Interviewer: What surface does this minibinder cover on its target, a DUF1214 domain-containing protein from Bacillaceae?

Designer: A group of strands and their neighbouring loops, rich in aromatic side chains with charged ones among them. Every structure and binding outcome here is a prediction, with nothing measured.

Interviewer: The target sequence is: MTNAVLGGLPKEEATYAVTYGDRSKTQLNGQNKYVIHFNNEELPKVREFWSITLYGMDHFFVENPINRYKIGSLTECLKFNADGSLDIYIQHEAPVGHESNWLPASEGDFYLMMRFYNGEKEILDRTYTIPPFKKVN

The starting binder is: MRKYAGVLILDENLNIVEFEFIEVEGYSIEEAKKVVEKTIKKYAPNVEVDLSKLLVDTDDGELLVKLSFKSDDGKEMILDASIYRRPA

Modelled complex:
């Protein structure tokens, strides 16, 4: 299970979080499948938008079949569950039946960055807890 | 419509070294290049950057830039930039 942590120098207009493919600890890798689940109350509270982007360890975008390099609140096809919760699938192969919520990963190691534009109180004061990126069997 | 750039410089361990959020003239590859070059010159004034391979134009009004470079004192650094339009 890999978590992103809010960090960096704060600006009210933008806040970010990076999941470390921590070189000494847990490394996100495309041989695994990951899901981040937001309960409705856990969705990032922002006045503009939030996103998740994925990069290889060479710090480049990862080429993929659907040309998707980010997923987030502006993603037009994003589907919420009936209870208002949200699942985002981070994996190399397309998640059958969940393609709208897929952020394609490399076959190898990768890392993620989350961006929060014009975040509300919890994001600005760093009390918002980003849900974990859970490895799925 | 006003445009903004969020520009991060990270060290090789992905720690933030610098963060800037600035209003920019436009939403274009040319403007992205200006922002990136201005930021990189603080650390590596002679680096030339080809953004045609390092920039992703998203359908929702955001340009994303990611690249690594070496500063003049030999440190590996990462530039991460997002140029976006304010939502309607």

Each mutant is compared with the parent, the best design so far. How does the binder fare with Leu8Thr and Glu62Ala?

Designer: It is less likely to bind, by the model. Leu8, on the first strand, loses target Tyr16 and Met113. Glu62, on the third, gives up a salt bridge to target Lys70 and a hydrogen bond to Tyr117, which alanine cannot make. The binder also shifts, and either substitution could be responsible.

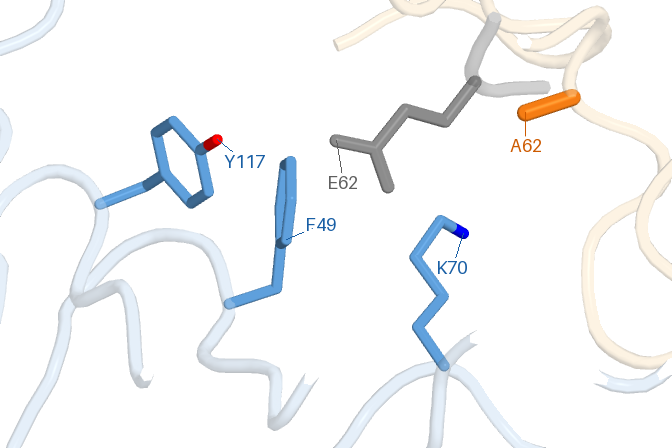
Glu62Ala near target Phe49, Lys70 and Tyr117, with the old side chain gray, the new one orange and target residues blue. In every panel, a dashed line is a polar contact in that particular model; some don't hold up in repeat predictions, and the text doesn't count them.

Interviewer: What about Ser82Ala, on the fourth strand?

Designer: Binding becomes far less likely in the model. Serine hydrogen-bonds to target Tyr117, and with alanine the binder cannot be placed reliably. Only a hydroxyl is removed, which suggests that this polar group matters.

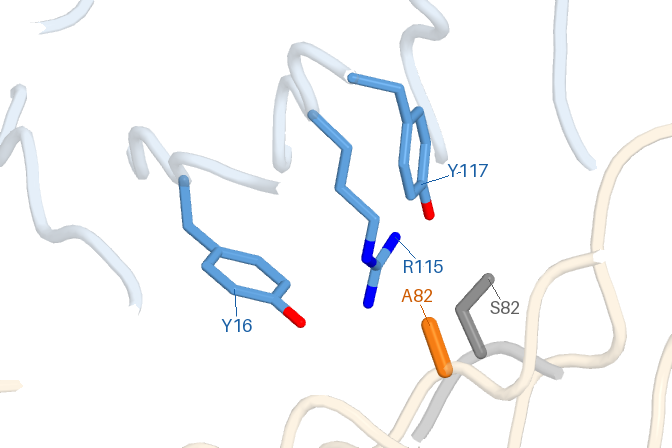
Ser82Ala beside target Tyr16, Arg115 and Tyr117.

Interviewer: And Glu12Asp with Phe21Tyr?

Designer: The model rates that mutant less likely to bind. Loop position 12 has no consistent target contact either way. On the second strand, Tyr21 adds hydrogen bonds to target Glu13, which phenylalanine only rests against. But binder Leu64 loses target Lys70 and binder Lys66 loses target Phe61, perhaps offsetting the gain.

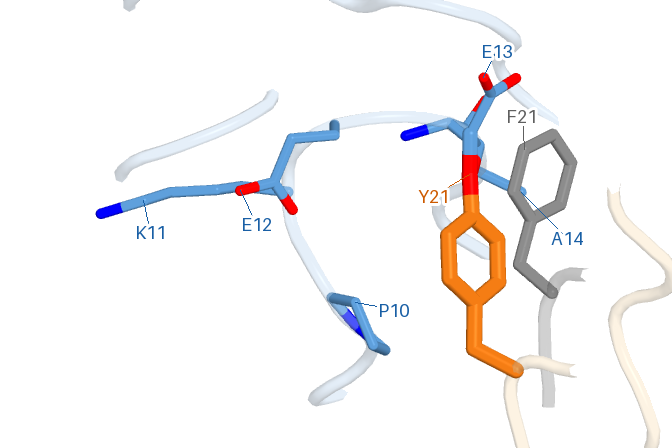
Phe21Tyr with the target stretch from Pro10 to Ala14.

Interviewer: Suppose Phe21Tyr comes with Asp80Met.

Designer: This pair is also less likely to bind, the model says. Tyr21 now lies against target Pro10 and Glu13 without hydrogen bonds. On the fourth strand, Met80 adds contact with target Tyr55 and Tyr111 but forfeits aspartate's salt bridge to Arg115. Leaving that charge without its partner may be costly, though neither substitution is tested alone.

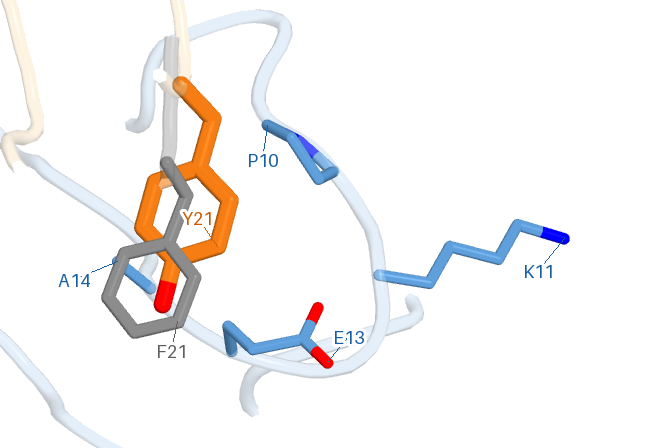
Phe21Tyr near target Pro10, Lys11, Glu13 and Ala14.

Interviewer: What do Thr58Val and Leu64Met do?

Designer: They make predicted binding far less likely. In the parent, loop residue Thr58 touches target Lys70, and Leu64, on the third strand, meets Phe61 and Lys70. The mutant has no dependable placement, so I cannot distinguish the lost hydroxyl's effect from that of the more flexible methionine.

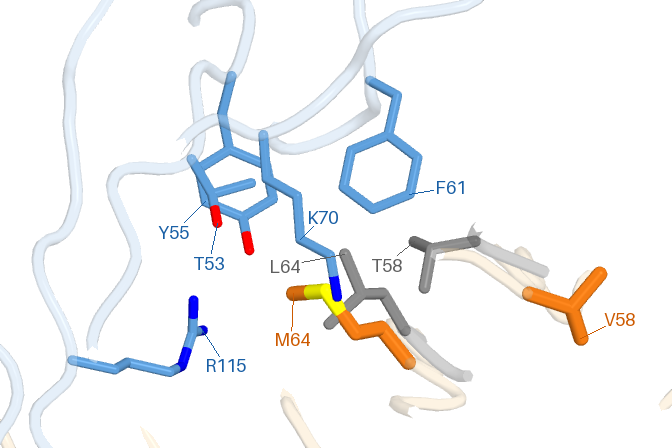
Leu64Met, paired with Thr58Val, amid target Thr53, Tyr55, Phe61, Lys70 and Arg115.

Interviewer: And Leu64Ile alone?

Designer: Far less likely to bind, by the model. Where leucine sits against target Phe61 and Lys70, isoleucine yields no trustworthy complex. It is the same size but branches nearer the backbone, so shape seems to matter in this parent.

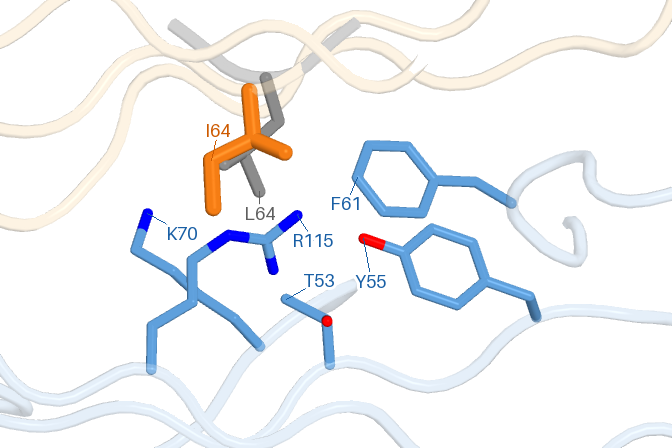
Leu64Ile among target Thr53, Tyr55, Phe61, Lys70 and Arg115.

Interviewer: How about Leu55Gln, in a binder loop?

Designer: The model finds it more likely to bind, and it becomes the parent. Leucine has no regular target contact, whereas glutamine lies along target Phe60 and Phe61 and hydrogen-bonds to the Phe61 backbone. Its amide probably fixes the loop in a way a hydrocarbon cannot. Binder Leu54 and Val56 lose their aromatic contacts, while Asp57 gains a salt bridge to target Lys70.

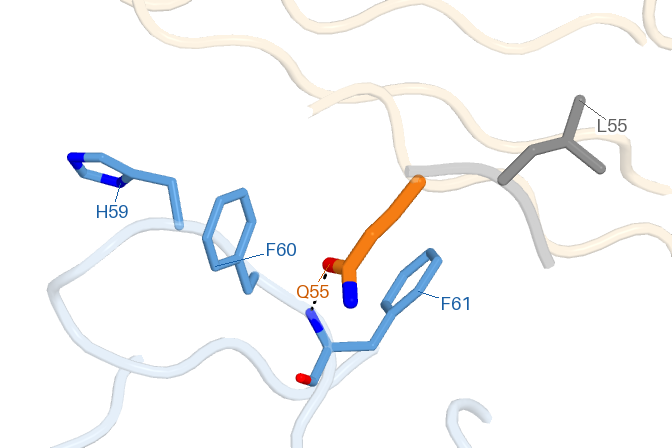
Leu55Gln beside target His59, Phe60 and Phe61.

Interviewer: From there, what happens with Leu10Ile and Phe21Leu?

Designer: The mutant is far less likely to bind in the prediction. Position 10, on the first strand, goes from no stable contact to grazing target His59. Phe21 covers target Leu9 and Pro10, and the smaller leucine holds neither. Losing the ring is a plausible cause, though it is not isolated.

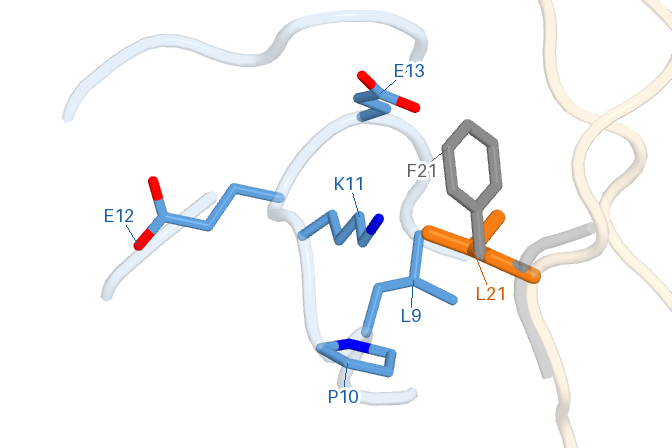
Phe21Leu with the target stretch from Leu9 to Glu13.

Interviewer: What of the loop substitutions Ile16Val and Pro87Lys?

Designer: By the model, binding is much less likely. Position 16 trades target Val5 for Tyr16, and Lys87 bonds through its backbone to target Glu48, which proline only brushes. Meanwhile, binder Glu62 loses its backbone hydrogen bond to target Lys70, and binder Leu64 leaves Arg115. A gain at the edge may not repay those central losses.

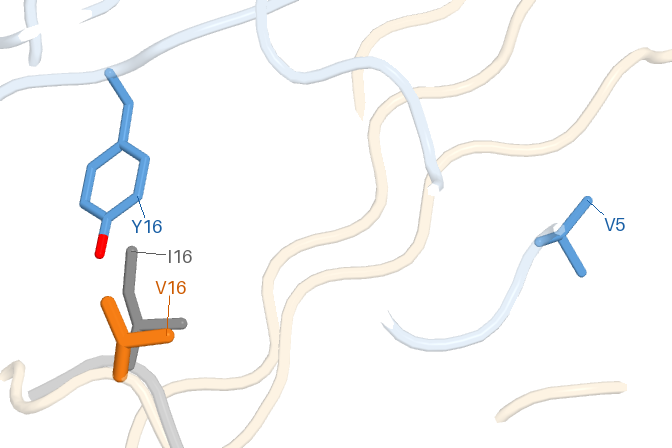
Ile16Val near target Val5 and Tyr16.

Interviewer: And Phe19Leu with Asp57Phe?

Designer: That combination comes out far less likely to bind. Position 19, on the second strand, moves from target Gly7 to Pro10 and Tyr16. Phe57 still touches target Phe61 and Tyr69 but cannot form aspartate's salt bridge to Lys70. Binder Glu62 also loses its hydrogen bonds, so a disrupted polar network is a reasonable guess.

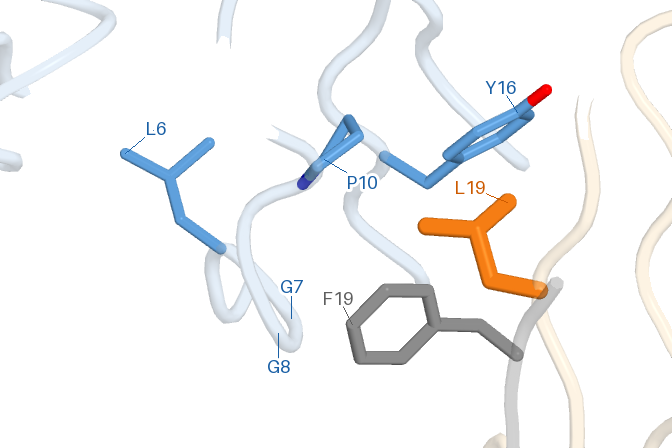
Phe19Leu near target Leu6, Gly7, Gly8, Pro10 and Tyr16.

Interviewer: How does Arg86Ile fare, near the binder's end?

Designer: The model considers it far less likely to bind and finds no reliable arrangement. Arginine only skims target Glu48, which hardly explains so large an effect. Its positive charge may suit that acidic neighbourhood.

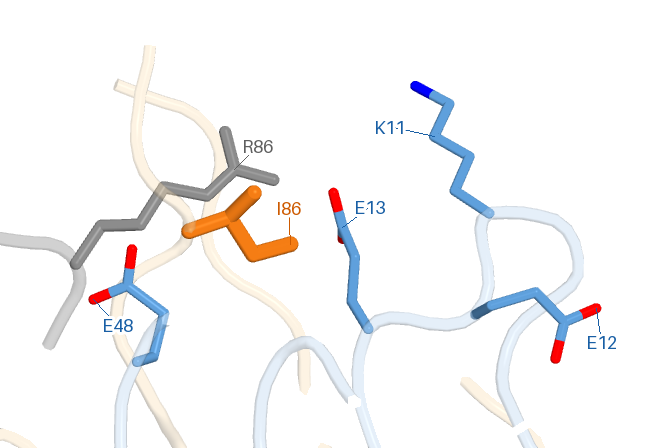
Arg86Ile with target Lys11, Glu12, Glu13 and Glu48.

Interviewer: What does Leu64Ile do now that the parent carries Gln55?

Designer: It again leaves the binder far less likely to bind, by the model, although this time a complex is resolved. Position 64 retains target Lys70 and Arg115 and swaps Thr53 for Phe61. That modest exchange does not readily account for the drop.

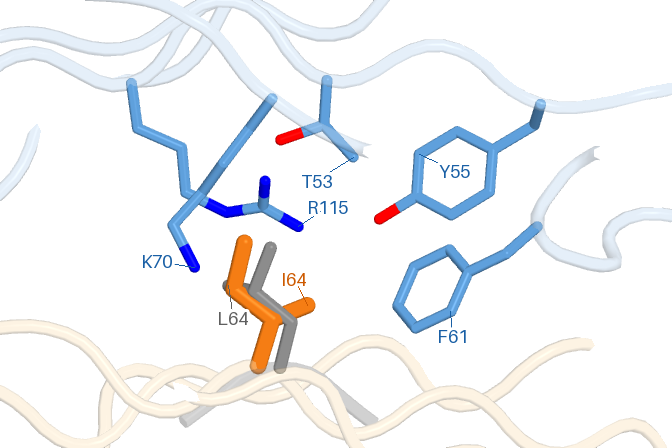
Leu64Ile with target Thr53, Tyr55, Phe61, Lys70 and Arg115.

Interviewer: And Phe19Tyr with Glu62Pro?

Designer: Predicted binding is much less likely. Tyr19 leaves target Gly7 for Pro10 and Tyr16. Pro62 still touches target Phe49 and Lys70, but glutamate's hydrogen bonds to Ser51 and Tyr117 vanish, as does its backbone bond to Lys70. Proline has neither a carboxylate nor a backbone NH, making it the likelier cause, though the pair is not separated.

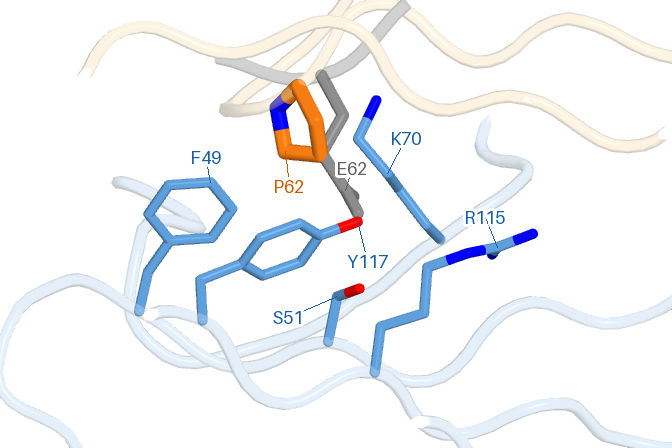
Glu62Pro among target Phe49, Ser51, Lys70, Arg115 and Tyr117.

Interviewer: What follows from Leu8Tyr and Ile78Phe?

Designer: A mutant the model judges less likely to bind. Tyr8 holds target Tyr16 but loses Met113. On the fourth strand, Phe78 adds target Phe60 to isoleucine's His59 contact. The binder shifts, and its Leu64 leaves target Arg115, perhaps because the bulkier rings need room.

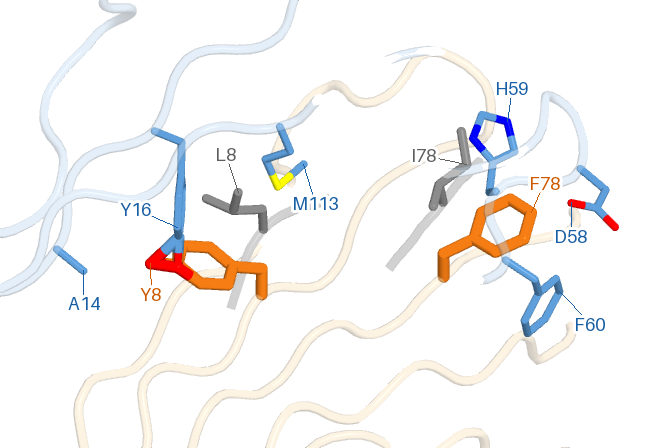
Leu8Tyr and Ile78Phe with target Ala14, Tyr16, Asp58, His59, Phe60 and Met113.

Interviewer: What about Ile78Thr?

Designer: It is far less likely to bind, according to the model. Isoleucine leans on target His59, while the threonine mutant cannot be positioned with confidence. The shorter side chain may offer too little surface to that ring.

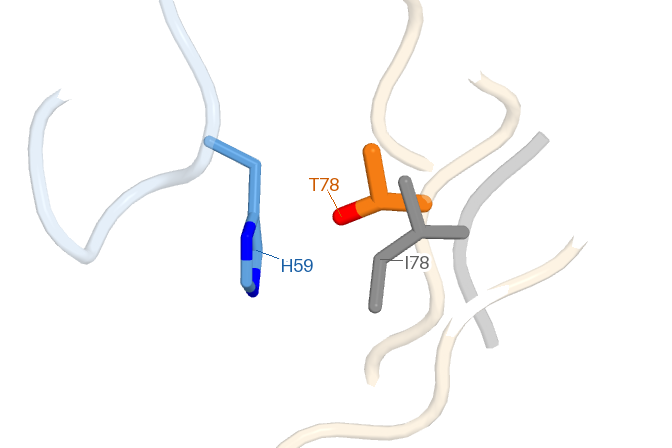
Ile78Thr beside target His59.

Interviewer: And Gly61Asn together with Leu64Ile?

Designer: More likely to bind, by the model, so both enter the parent. In its loop, Asn61 settles against target Phe49 and Leu74, which glycine hardly reaches. Ile64 keeps only target Arg115, and binder Asp59 trades a backbone bond to target Lys70 for a salt bridge. Since Leu64Ile alone fares poorly in the same parent, Asn61 makes the difference, perhaps by filling space and steadying the loop. Whether it needs isoleucine is untested.

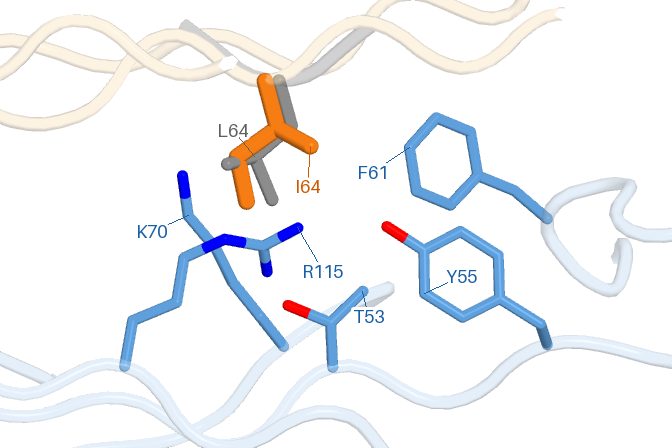
Leu64Ile, paired with Gly61Asn, near target Thr53, Tyr55, Phe61, Lys70 and Arg115.

Interviewer: How does that parent take Leu14Thr?

Designer: It becomes far less likely to bind in the model. This loop leucine rests on target Tyr111. Threonine keeps that contact, reaches His59 and hydrogen-bonds to Tyr20, so the contacts alone do not explain the result. The aromatic patch may prefer a larger, nonpolar partner.

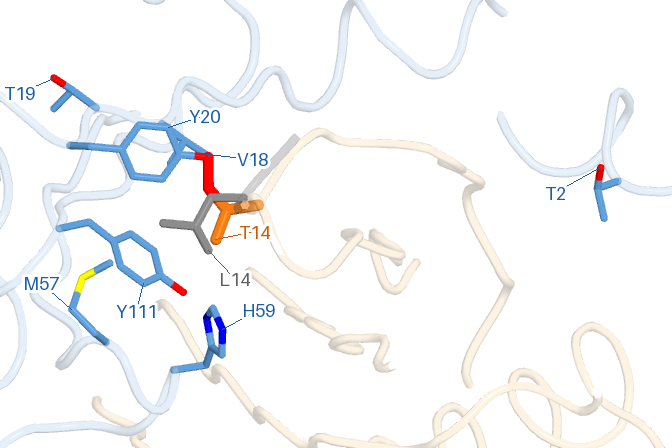
Leu14Thr with target Val18, Tyr20, Met57, His59 and Tyr111.

Interviewer: And Lys66Pro with Ile78Lys?

Designer: The model makes this mutant more likely to bind, and both substitutions are kept. On the third strand, Lys66 hydrogen-bonds to target Tyr111 but sits near the like-charged Arg115. Proline gives up that bond, removes the repulsion and nestles against target Tyr55, His59 and Phe61. Lys78 maintains the contact with target His59 and extends to Asp58, where a positive charge should be welcome. Binder Ser68 also gains a hydrogen bond to that aspartate's backbone. Either substitution, or both, could drive the gain.

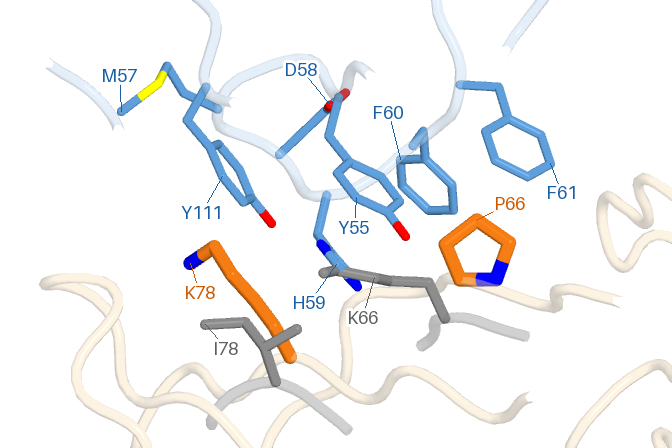
Lys66Pro and Ile78Lys with target Tyr55, Met57, Asp58, His59, Phe60, Phe61 and Tyr111.

Interviewer: Which design is best overall?

Designer: That one, carrying Leu55Gln, Gly61Asn, Leu64Ile, Lys66Pro and Ile78Lys. By the model, it is far more likely to bind than the starting binder, and its interface is predicted with confidence. Its sequence is: MRKYAGVLILDENLNIVEFEFIEVEGYSIEEAKKVVEKTIKKYAPNVEVDLSKLQVDTDDNELIVPLSFKSDDGKEMKLDASIYRRPA

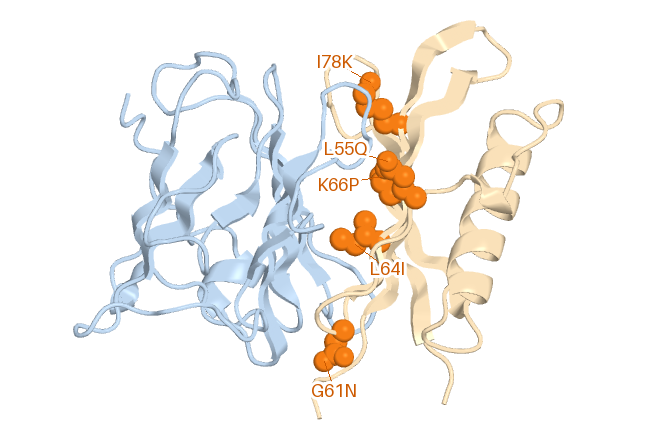
The whole final complex, with the target pale blue, the binder pale orange and side chains that differ from the start as orange spheres.

Interviewer: So what does this target want from a binder?

Designer: The predictions favor a polar centre with closely fitted surroundings. Binder Asp57 and Asp80 pair with target Lys70 and Arg115, while Glu62 hydrogen-bonds to target Ser51 and Tyr117. Binder Ser82 offers a hydroxyl, finally to target Tyr16, and Arg86 pairs with target Glu48.

Around these, they favor glutamine at binder position 55 to reach the backbone of target Phe61, and asparagine at 61, at least alongside Ile64. Compact, uncharged Pro66 and long Lys78 together suit the target loop around His59. Leucines at binder positions 8 and 14 and phenylalanines at 19 and 21 supply nonpolar cover, though of these only Leu14 is tested alone.

The predictions argue against stripping the central acids or the Ser82 hydroxyl, making position 86 hydrophobic, putting threonine at 14 or 78, or introducing Ile64 without Asn61. An added hydrogen bond is no guarantee of a better design, and a substitution that fares poorly alone can still belong to a favored combination.